User: The target is a phage tail assembly protein from Paraburkholderia: MNDFDEEAKKEDPPAELPSEKTIVLRKPITIGAGADQVVYSEITLNEPSVDQIEKFIKKLKGTNEIDAMRYFVALVSGVLPSVIGQMGARDWNDAQEYLQAFFPKSGSPAIGNM

The starting minibinder is: QASAAERLLRRLAPSLSDDFIDELEEILRELEERENDEEEEDDDDDDDDRLEREMRRNAIQFIRRILRALLEAARRLRNSDDDDD

Predicted starting complex, target first:
Amino acid sequence: MNDFDEEAKKEDPPAELPSEKTIVLRKPITIGAGADQVVYSEITLNEPSVDQIEKFIKKLKGTNEIDAMRYFVALVSGVLPSVIGQMGARDWNDAQEYLQAFFPKSGSPAIGNM
Amino acid sequence: QASAAERLLRRLAPSLSDDFIDELEEILRELEERENDEEEEDDDDDDDDRLEREMRRNAIQFIRRILRALLEAARRLRNSDDDDD
Repeated sequence: MNDFDEEAKKEDPPAELPSEKTIVLRKPITIGAGADQVVYSEITLNEPSVDQIEKFIKKLKGTNEIDAMRYFVALVSGVLPSVIGQMGARDWNDAQEYLQAFFPKSGSPAIGNM
Repeated sequence: QASAAERLLRRLAPSLSDDFIDELEEILRELEERENDEEEEDDDDDDDDRLEREMRRNAIQFIRRILRALLEAARRLRNSDDDDD
């Protein structure tokens, strides 16, 4: 039982930012055909690591926004980018919202301008 | 309560270089340029074109959020008067 406020804050946060999140796909993703077919019914995202963010920035510089985002989601899920590219729009939005929460907005004054 | 961005930026501090900061700023400039080009198009296009532009806009906003968080931390580390020895 610790006296420091840091542990009290751990019990206080909204706690919607776990270190991993499983997204149950509304539209399962099928890869391949025949005997090698693989079906994804869910995707598990993990908190981004420093290495993954660096790779994401490098990808962004070499391609575009959409390809970089797909690659980033693939990095944090351990699932190939081709699978991530087949996610439905709602499932994709859920993934983006989770990952986005790890990067706070640059303060309130930055809304819409900075 | 430390955000993931703050934790990641602390780990990135030894790797932050002028080249890395310049890369981030260059990417932000490109994103702003693309937003301006998007503004020149009226939103009278087909629904399919509108959906594609909306997805790109959302991606740009997300990426800007990441880049701004990284730049603020990098500036703090570079301009903090060496308080973080």

All structures and outcomes here are computed predictions rather than measurements, and real binding may differ.

Does p.Leu12Ile + p.Arg65Trp + p.Ile66Ser in the binder help or hurt?

Reply: It hurts, by prediction, so the starting sequence remains the working design. Originally, binder Leu12 touches target Val50, binder Arg65 hydrogen-bonds to the backbone of target Gln100 and Phe103, and binder Ile66 rests against target Phe56 and Phe103. The candidate has no reliable modelled placement, so its contacts are unknown. Small, polar serine may suit those aromatic rings poorly, but no single substitution can be blamed.

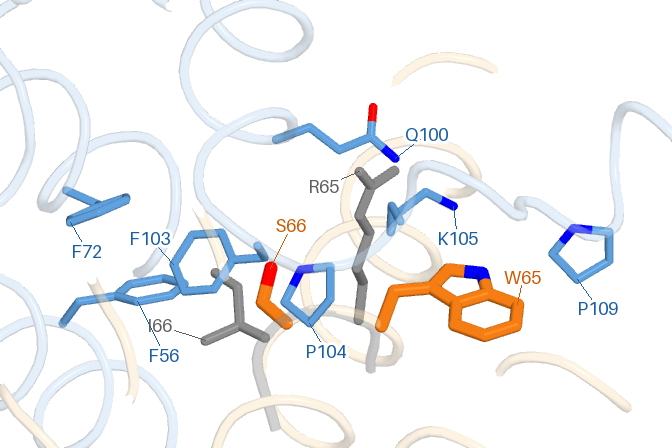
Binder p.Arg65Trp + p.Ile66Ser near target Phe56, Gln100 and Phe103, with old side chains gray, new ones orange and target residues blue. In every panel, a dashed line is a polar contact in that particular model; some don't hold up in repeat predictions, and the text doesn't count them.

User: Claim: the p.Ser3Thr + p.Ala5Pro + p.Arg65Gln candidate and the working design are predicted to bind about equally. True or false?

Reply: True, about equally, and it is not kept. Binder Thr3 loses serine's contact with target Pro104, which binder Pro5 picks up while giving up alanine's backbone hydrogen bond to target Phe102. Binder Gln65 still hydrogen-bonds to target Gln100 and Phe103, suggesting that a neutral donor can stand in for arginine.

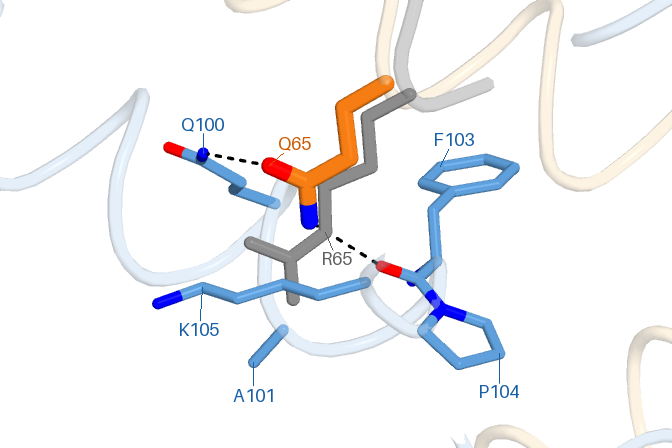
Binder p.Arg65Gln near target Gln100, Phe103 and Lys105.

User: Predict the consequence of p.Ala5Pro alone for target engagement.

Reply: Probably no change, so the working design stands. Proline, early in the binder's first helix, lacks the backbone hydrogen that alanine donates to target Phe102. Instead it nestles against target Leu17, Phe102 and Pro104. The new packing may roughly offset the lost bond.

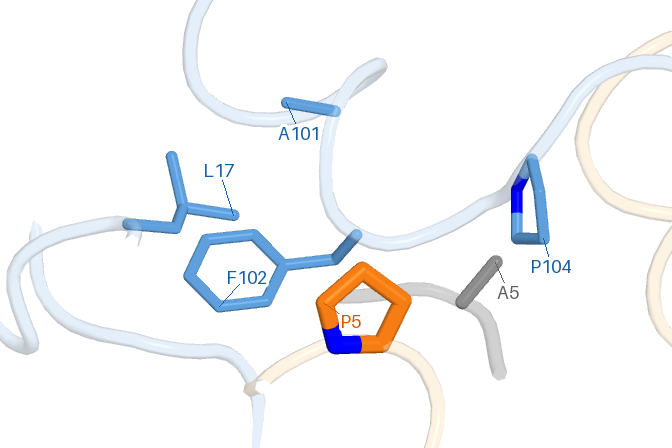
Binder p.Ala5Pro near target Leu17, Phe102 and Pro104, with the old binder overlaid on the new pose.

User: I'm deciding whether to order p.Ile27Pro + p.Arg65Gln + p.Ile66Val. Does it bind better or worse than the working design?

Reply: Neither; it is predicted to be about the same and is not carried forward. In the second helix, binder Pro27 keeps isoleucine's contact with target Lys61 but loses target Leu60. Binder Gln65 preserves the hydrogen bonds to the target backbone, and binder Val66 still reaches target Phe56 and Phe103. A smaller hydrophobic side chain seems tolerable there, at least in this combination.

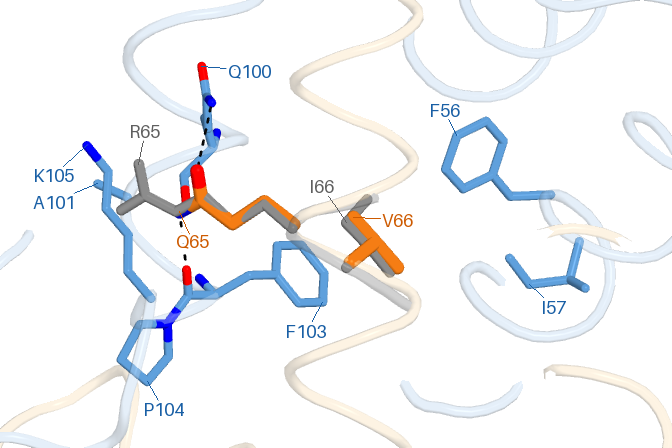
Binder p.Arg65Gln + p.Ile66Val near target Phe56, Gln100 and Phe103.

User: Any binding benefit from p.Ala4Leu?

Reply: No predicted benefit and no harm, so alanine stays. Binder Ala4 touches target Phe102, while the longer leucine also reaches target Ile53 and Phe103. However, the binder shifts, and its Leu24 and Ile27 lose contact with target Ile57 and Leu60, respectively. Gains on one helix may be cancelled by losses on another.

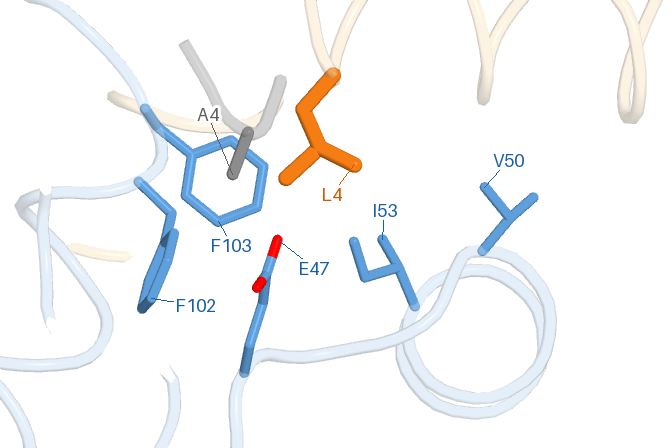
Binder p.Ala4Leu near target Ile53, Phe102 and Phe103.

User: Characterise the effect of p.Met55Phe + p.Ala59Val + p.Phe62Asn on binding.

Reply: Favourable: predicted binding improves, and this becomes the working design. All three sit in the binder's third helix. Binder Met55 only grazes target Ile66, whereas phenylalanine lies against both that residue and target Trp92. Binder Val59 keeps alanine's contact with target Glu65 and adds target Ile66 and Met69. Binder Asn62 gives up phenylalanine's packing with target Met69, Phe72 and Leu99, but hydrogen-bonds to target Gln96. New hydrophobic contacts and a polar partner for glutamine could both contribute, though their shares cannot be separated.

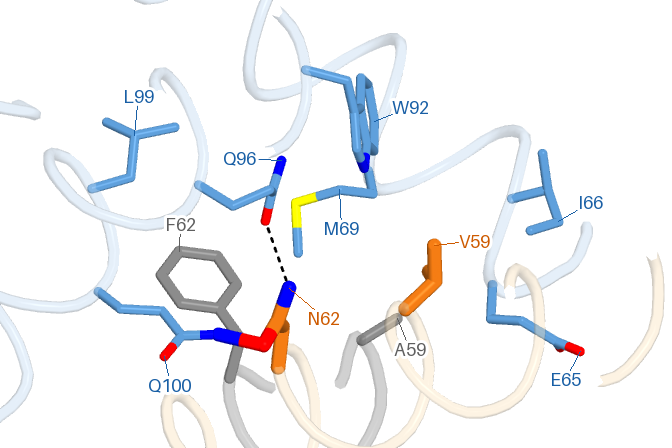
Binder p.Ala59Val + p.Phe62Asn near target Glu65, Ile66, Met69 and Gln96.

User: Does p.Arg11Phe help or hurt?

Reply: Neither, by prediction, so arginine stays. In the working design, Arg11 of the first helix has no stable target contact, and phenylalanine only brushes target Val50. The ring probably buries too little surface to matter.

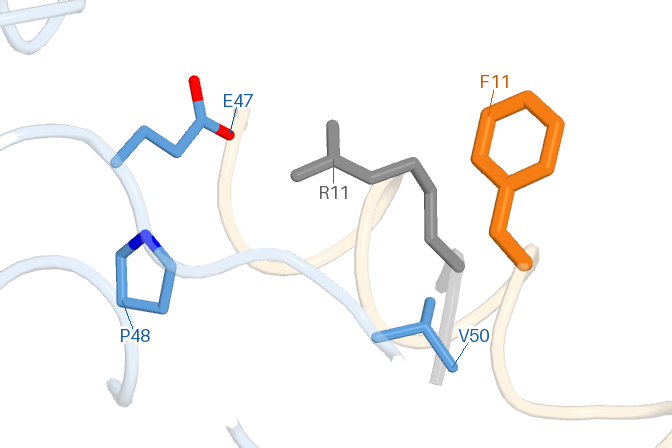
Binder p.Arg11Phe near target Glu47, Pro48 and Val50.

User: Claim: the p.Val59Thr candidate and the working design are predicted to bind about equally. True or false?

Reply: False; the candidate is predicted to bind worse, so valine stays. Both side chains touch target Glu65, Ile66 and Met69, but threonine swaps a methyl group for a hydroxyl, which is probably costly to bury beside nonpolar groups. Elsewhere, binder Arg65 loses its hydrogen bond to target Phe103, and binder Ile66 loses contact with target Phe56.

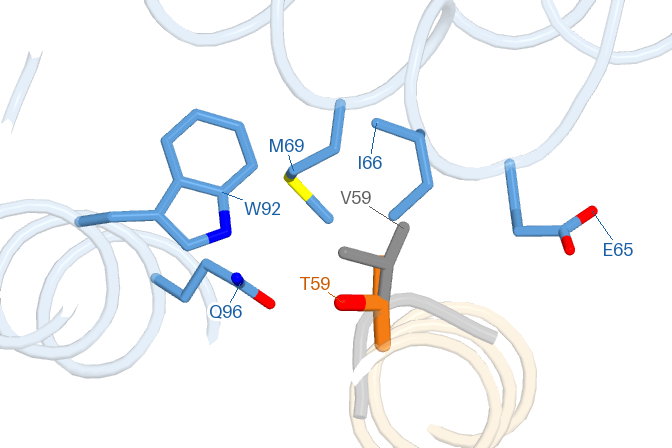
Binder p.Val59Thr near target Glu65, Ile66 and Met69.

User: Predict the consequence of p.Leu70Ile for target engagement.

Reply: Probably stronger engagement, and the substitution joins the working design. In the third helix, binder Leu70 touches target Ile53, whereas isoleucine meets target Phe103. Branching closer to the backbone may fit that ring better. A new hydrogen bond from binder Ser15 to target Glu54 and a salt bridge from binder Arg7 to target Glu16 may also contribute.

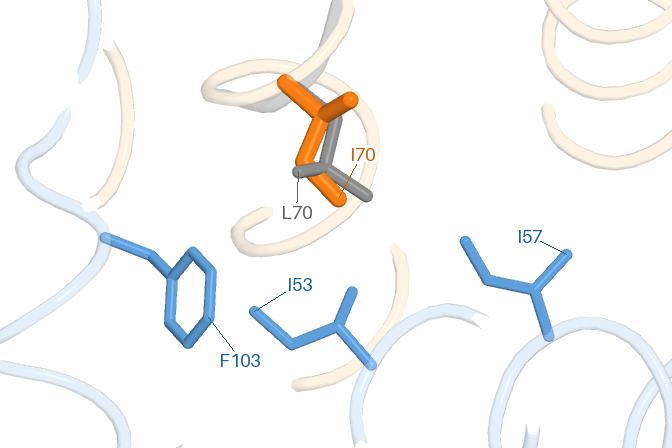
Binder p.Leu70Ile near target Ile53, Ile57 and Phe103.

User: I'm considering ordering p.Leu67Phe. Does it bind better or worse than the working design?

Reply: Much worse; predicted binding drops sharply, and leucine stays. Binder Leu67, in the third helix, rests on target Ile57. Phenylalanine also reaches target Phe56 and Leu60, but binder Ile27 loses its own contact with that leucine. The ring may crowd an already filled space, so touching more residues need not mean fitting better.

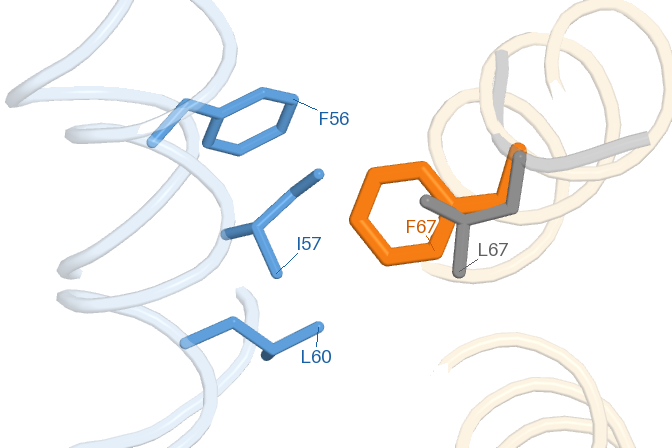
Binder p.Leu67Phe near target Phe56, Ile57 and Leu60.

User: Any binding benefit from p.Ile63Met?

Reply: None. It is a large predicted liability and is not kept. Binder Ile63, in the third helix, sits among target Phe56, Leu60, Glu65 and Met69. Methionine touches the same residues, so the contacts do not explain the drop. Possibly this pocket prefers a compact, branched side chain to a long, flexible one.

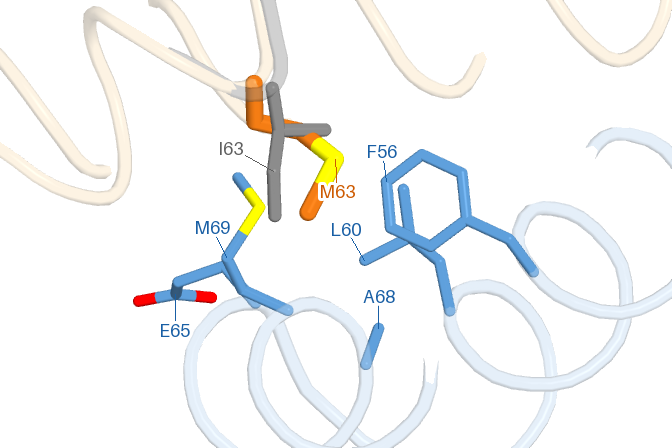
Binder p.Ile63Met near target Phe56, Leu60, Glu65 and Met69.

User: Characterise the effect of p.Ala5Pro on binding in the current working design.

Reply: Favourable: predicted binding improves, and proline is carried forward. It retains alanine's contacts with target Phe102 and Pro104 and adds target Leu17, while binder Ala4 gains contact with target Phe102. The same substitution is neutral in the starting design, where it costs a backbone hydrogen bond. Here alanine already lacks that bond, so proline may add packing with less to lose.

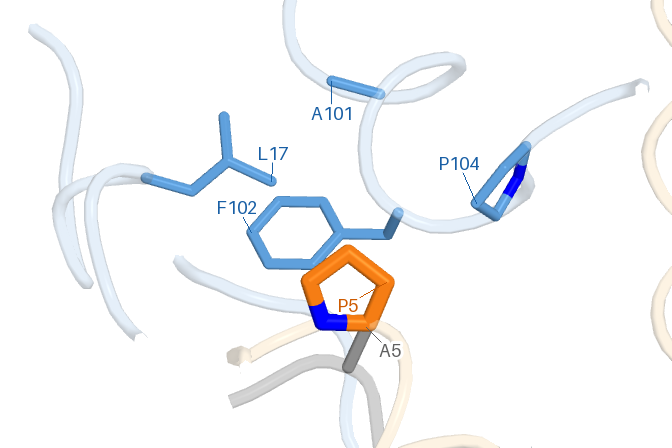
Binder p.Ala5Pro near target Leu17, Phe102 and Pro104.

User: Does p.Arg10Met help or hurt?

Reply: Neither is expected, and arginine stays. Binder Arg10, in the first helix, only skims target Ala110 and Met114 in the terminal loop, and methionine makes no lasting contact. There seems little to lose by removing this charge.

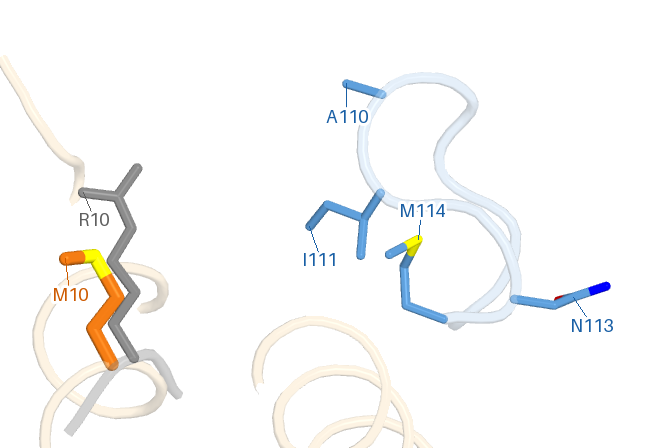
Binder p.Arg10Met near target Ala110 and Met114.

User: Claim: the p.Arg7Tyr + p.Arg10Trp + p.Ile63Phe candidate and the working design are predicted to bind about equally. True or false?

Reply: False; predicted binding is far worse, and the candidate is dropped. Binder Arg7 and Arg10 have little or no target contact beforehand, while binder Ile63 occupies the pocket lined by target Phe56, Leu60 and Met69. The candidate cannot be placed with confidence, leaving its contacts unknown. Phenylalanine may overfill the pocket, but the other substitutions could share the blame.

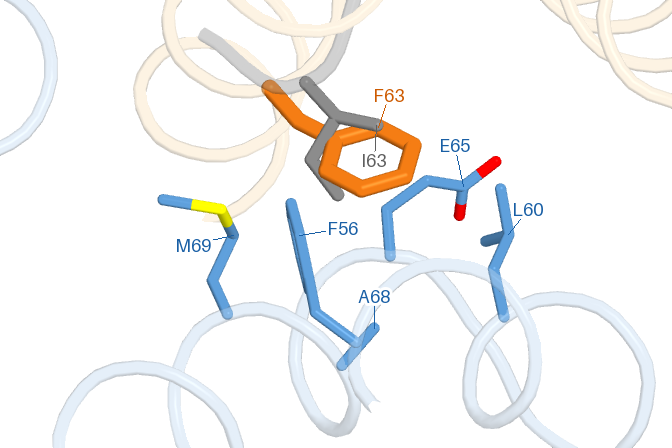
Binder p.Ile63Phe near target Phe56, Leu60 and Met69.

User: Predict the consequence of p.Glu23Val for target engagement.

Reply: Probably no change, so glutamate stays. Binder Glu23, in the second helix, has no persistent target partner in the working design, and valine scarcely reaches target Lys61. Binder Phe20 gains contacts with target Glu54 and Lys58 while binder Leu9 loses target Phe103, changes that may balance out.

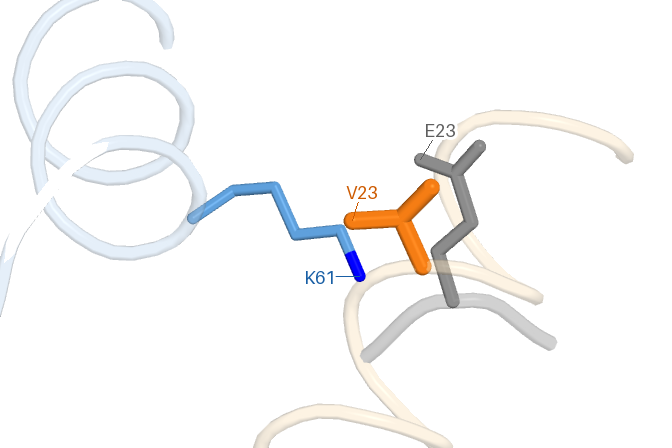
Binder p.Glu23Val near target Lys61.

User: I'm deciding whether to order p.Glu72Asn. Does it bind better or worse than the working design?

Reply: Neither; predicted binding is about the same, and it is not kept. Binder Glu72, in the third helix, grazes target Gly107, and asparagine grazes target Ser106. Such marginal contact with a loop probably makes the charge unimportant.

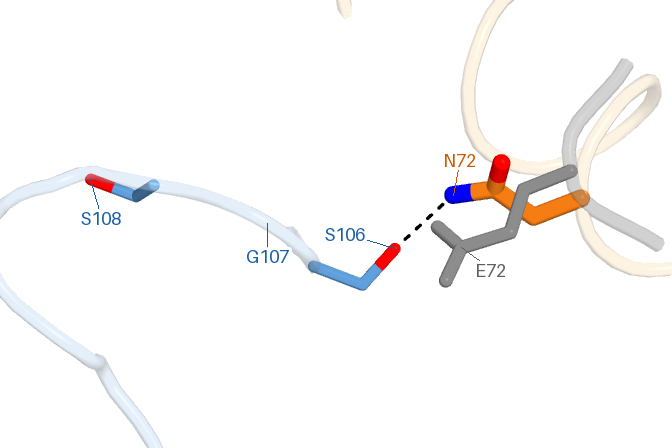
Binder p.Glu72Asn near target Ser106, Gly107 and Ser108.

User: Any binding benefit from p.Ile63Leu?

Reply: None. It is a major predicted liability, so isoleucine stays. Leucine meets the same target residues, Phe56, Leu60, Glu65 and Met69, so those contacts offer no explanation. Since methionine also fares much worse, hydrophobicity alone seems insufficient. Both lack isoleucine's branch next to the backbone, which may be the shape this pocket favours.

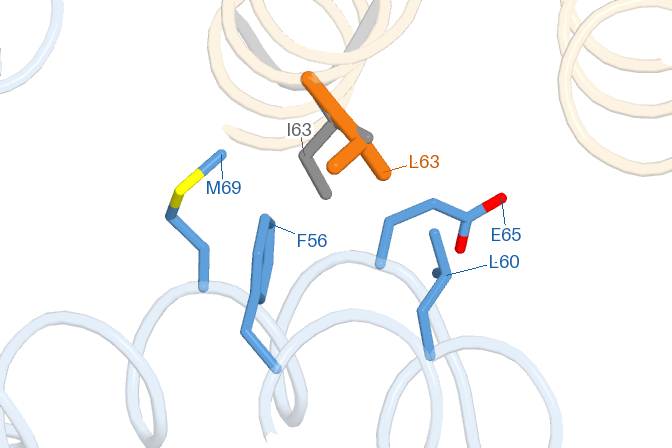
Binder p.Ile63Leu near target Phe56, Leu60, Glu65 and Met69.

User: Which design comes out best overall?

Reply: The one carrying p.Ala5Pro + p.Met55Phe + p.Ala59Val + p.Phe62Asn + p.Leu70Ile. It is predicted to bind far better than the starting design, with a confidently modelled interface.

Its sequence is: QASAPERLLRRLAPSLSDDFIDELEEILRELEERENDEEEEDDDDDDDDRLEREFRRNVIQNIRRILRAILEAARRLRNSDDDDD

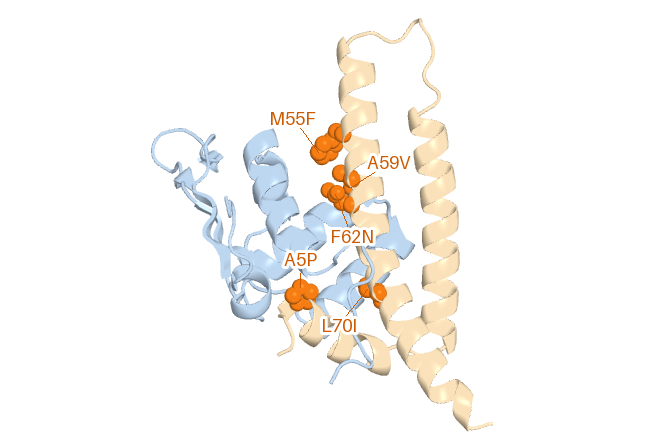
The whole final complex, with the target pale blue, the binder pale orange and side chains that differ from the start as orange spheres.

User: What does this target want from a binder?

Reply: The predictions favour closely fitted hydrophobic side chains at the centre. Binder Ile63 sits among target Phe56, Leu60 and Met69, binder Ile66 and Ile70 cover target Phe103, and binder Phe20, Leu24 and Leu67 meet target Ile57. Binder Pro5 and Leu8 extend the packing to target Phe102.

They also favour binder Phe55, Val59 and Asn62 as a set: an aromatic ring by target Trp92, a small nonpolar group by target Ile66 and an amide for target Gln96. Other modelled polar links join binder Ser15 to target Glu54, binder Arg34 to target Glu65, and a hydrogen-bond donor at binder position 65 to the target backbone.

The substitutions tried singly at binder positions 4, 10, 11, 23 and 72 make little predicted difference. The predictions argue against polar threonine at binder position 59, and most strongly against a bulky ring at 67 or replacing the isoleucine at 63, even with leucine.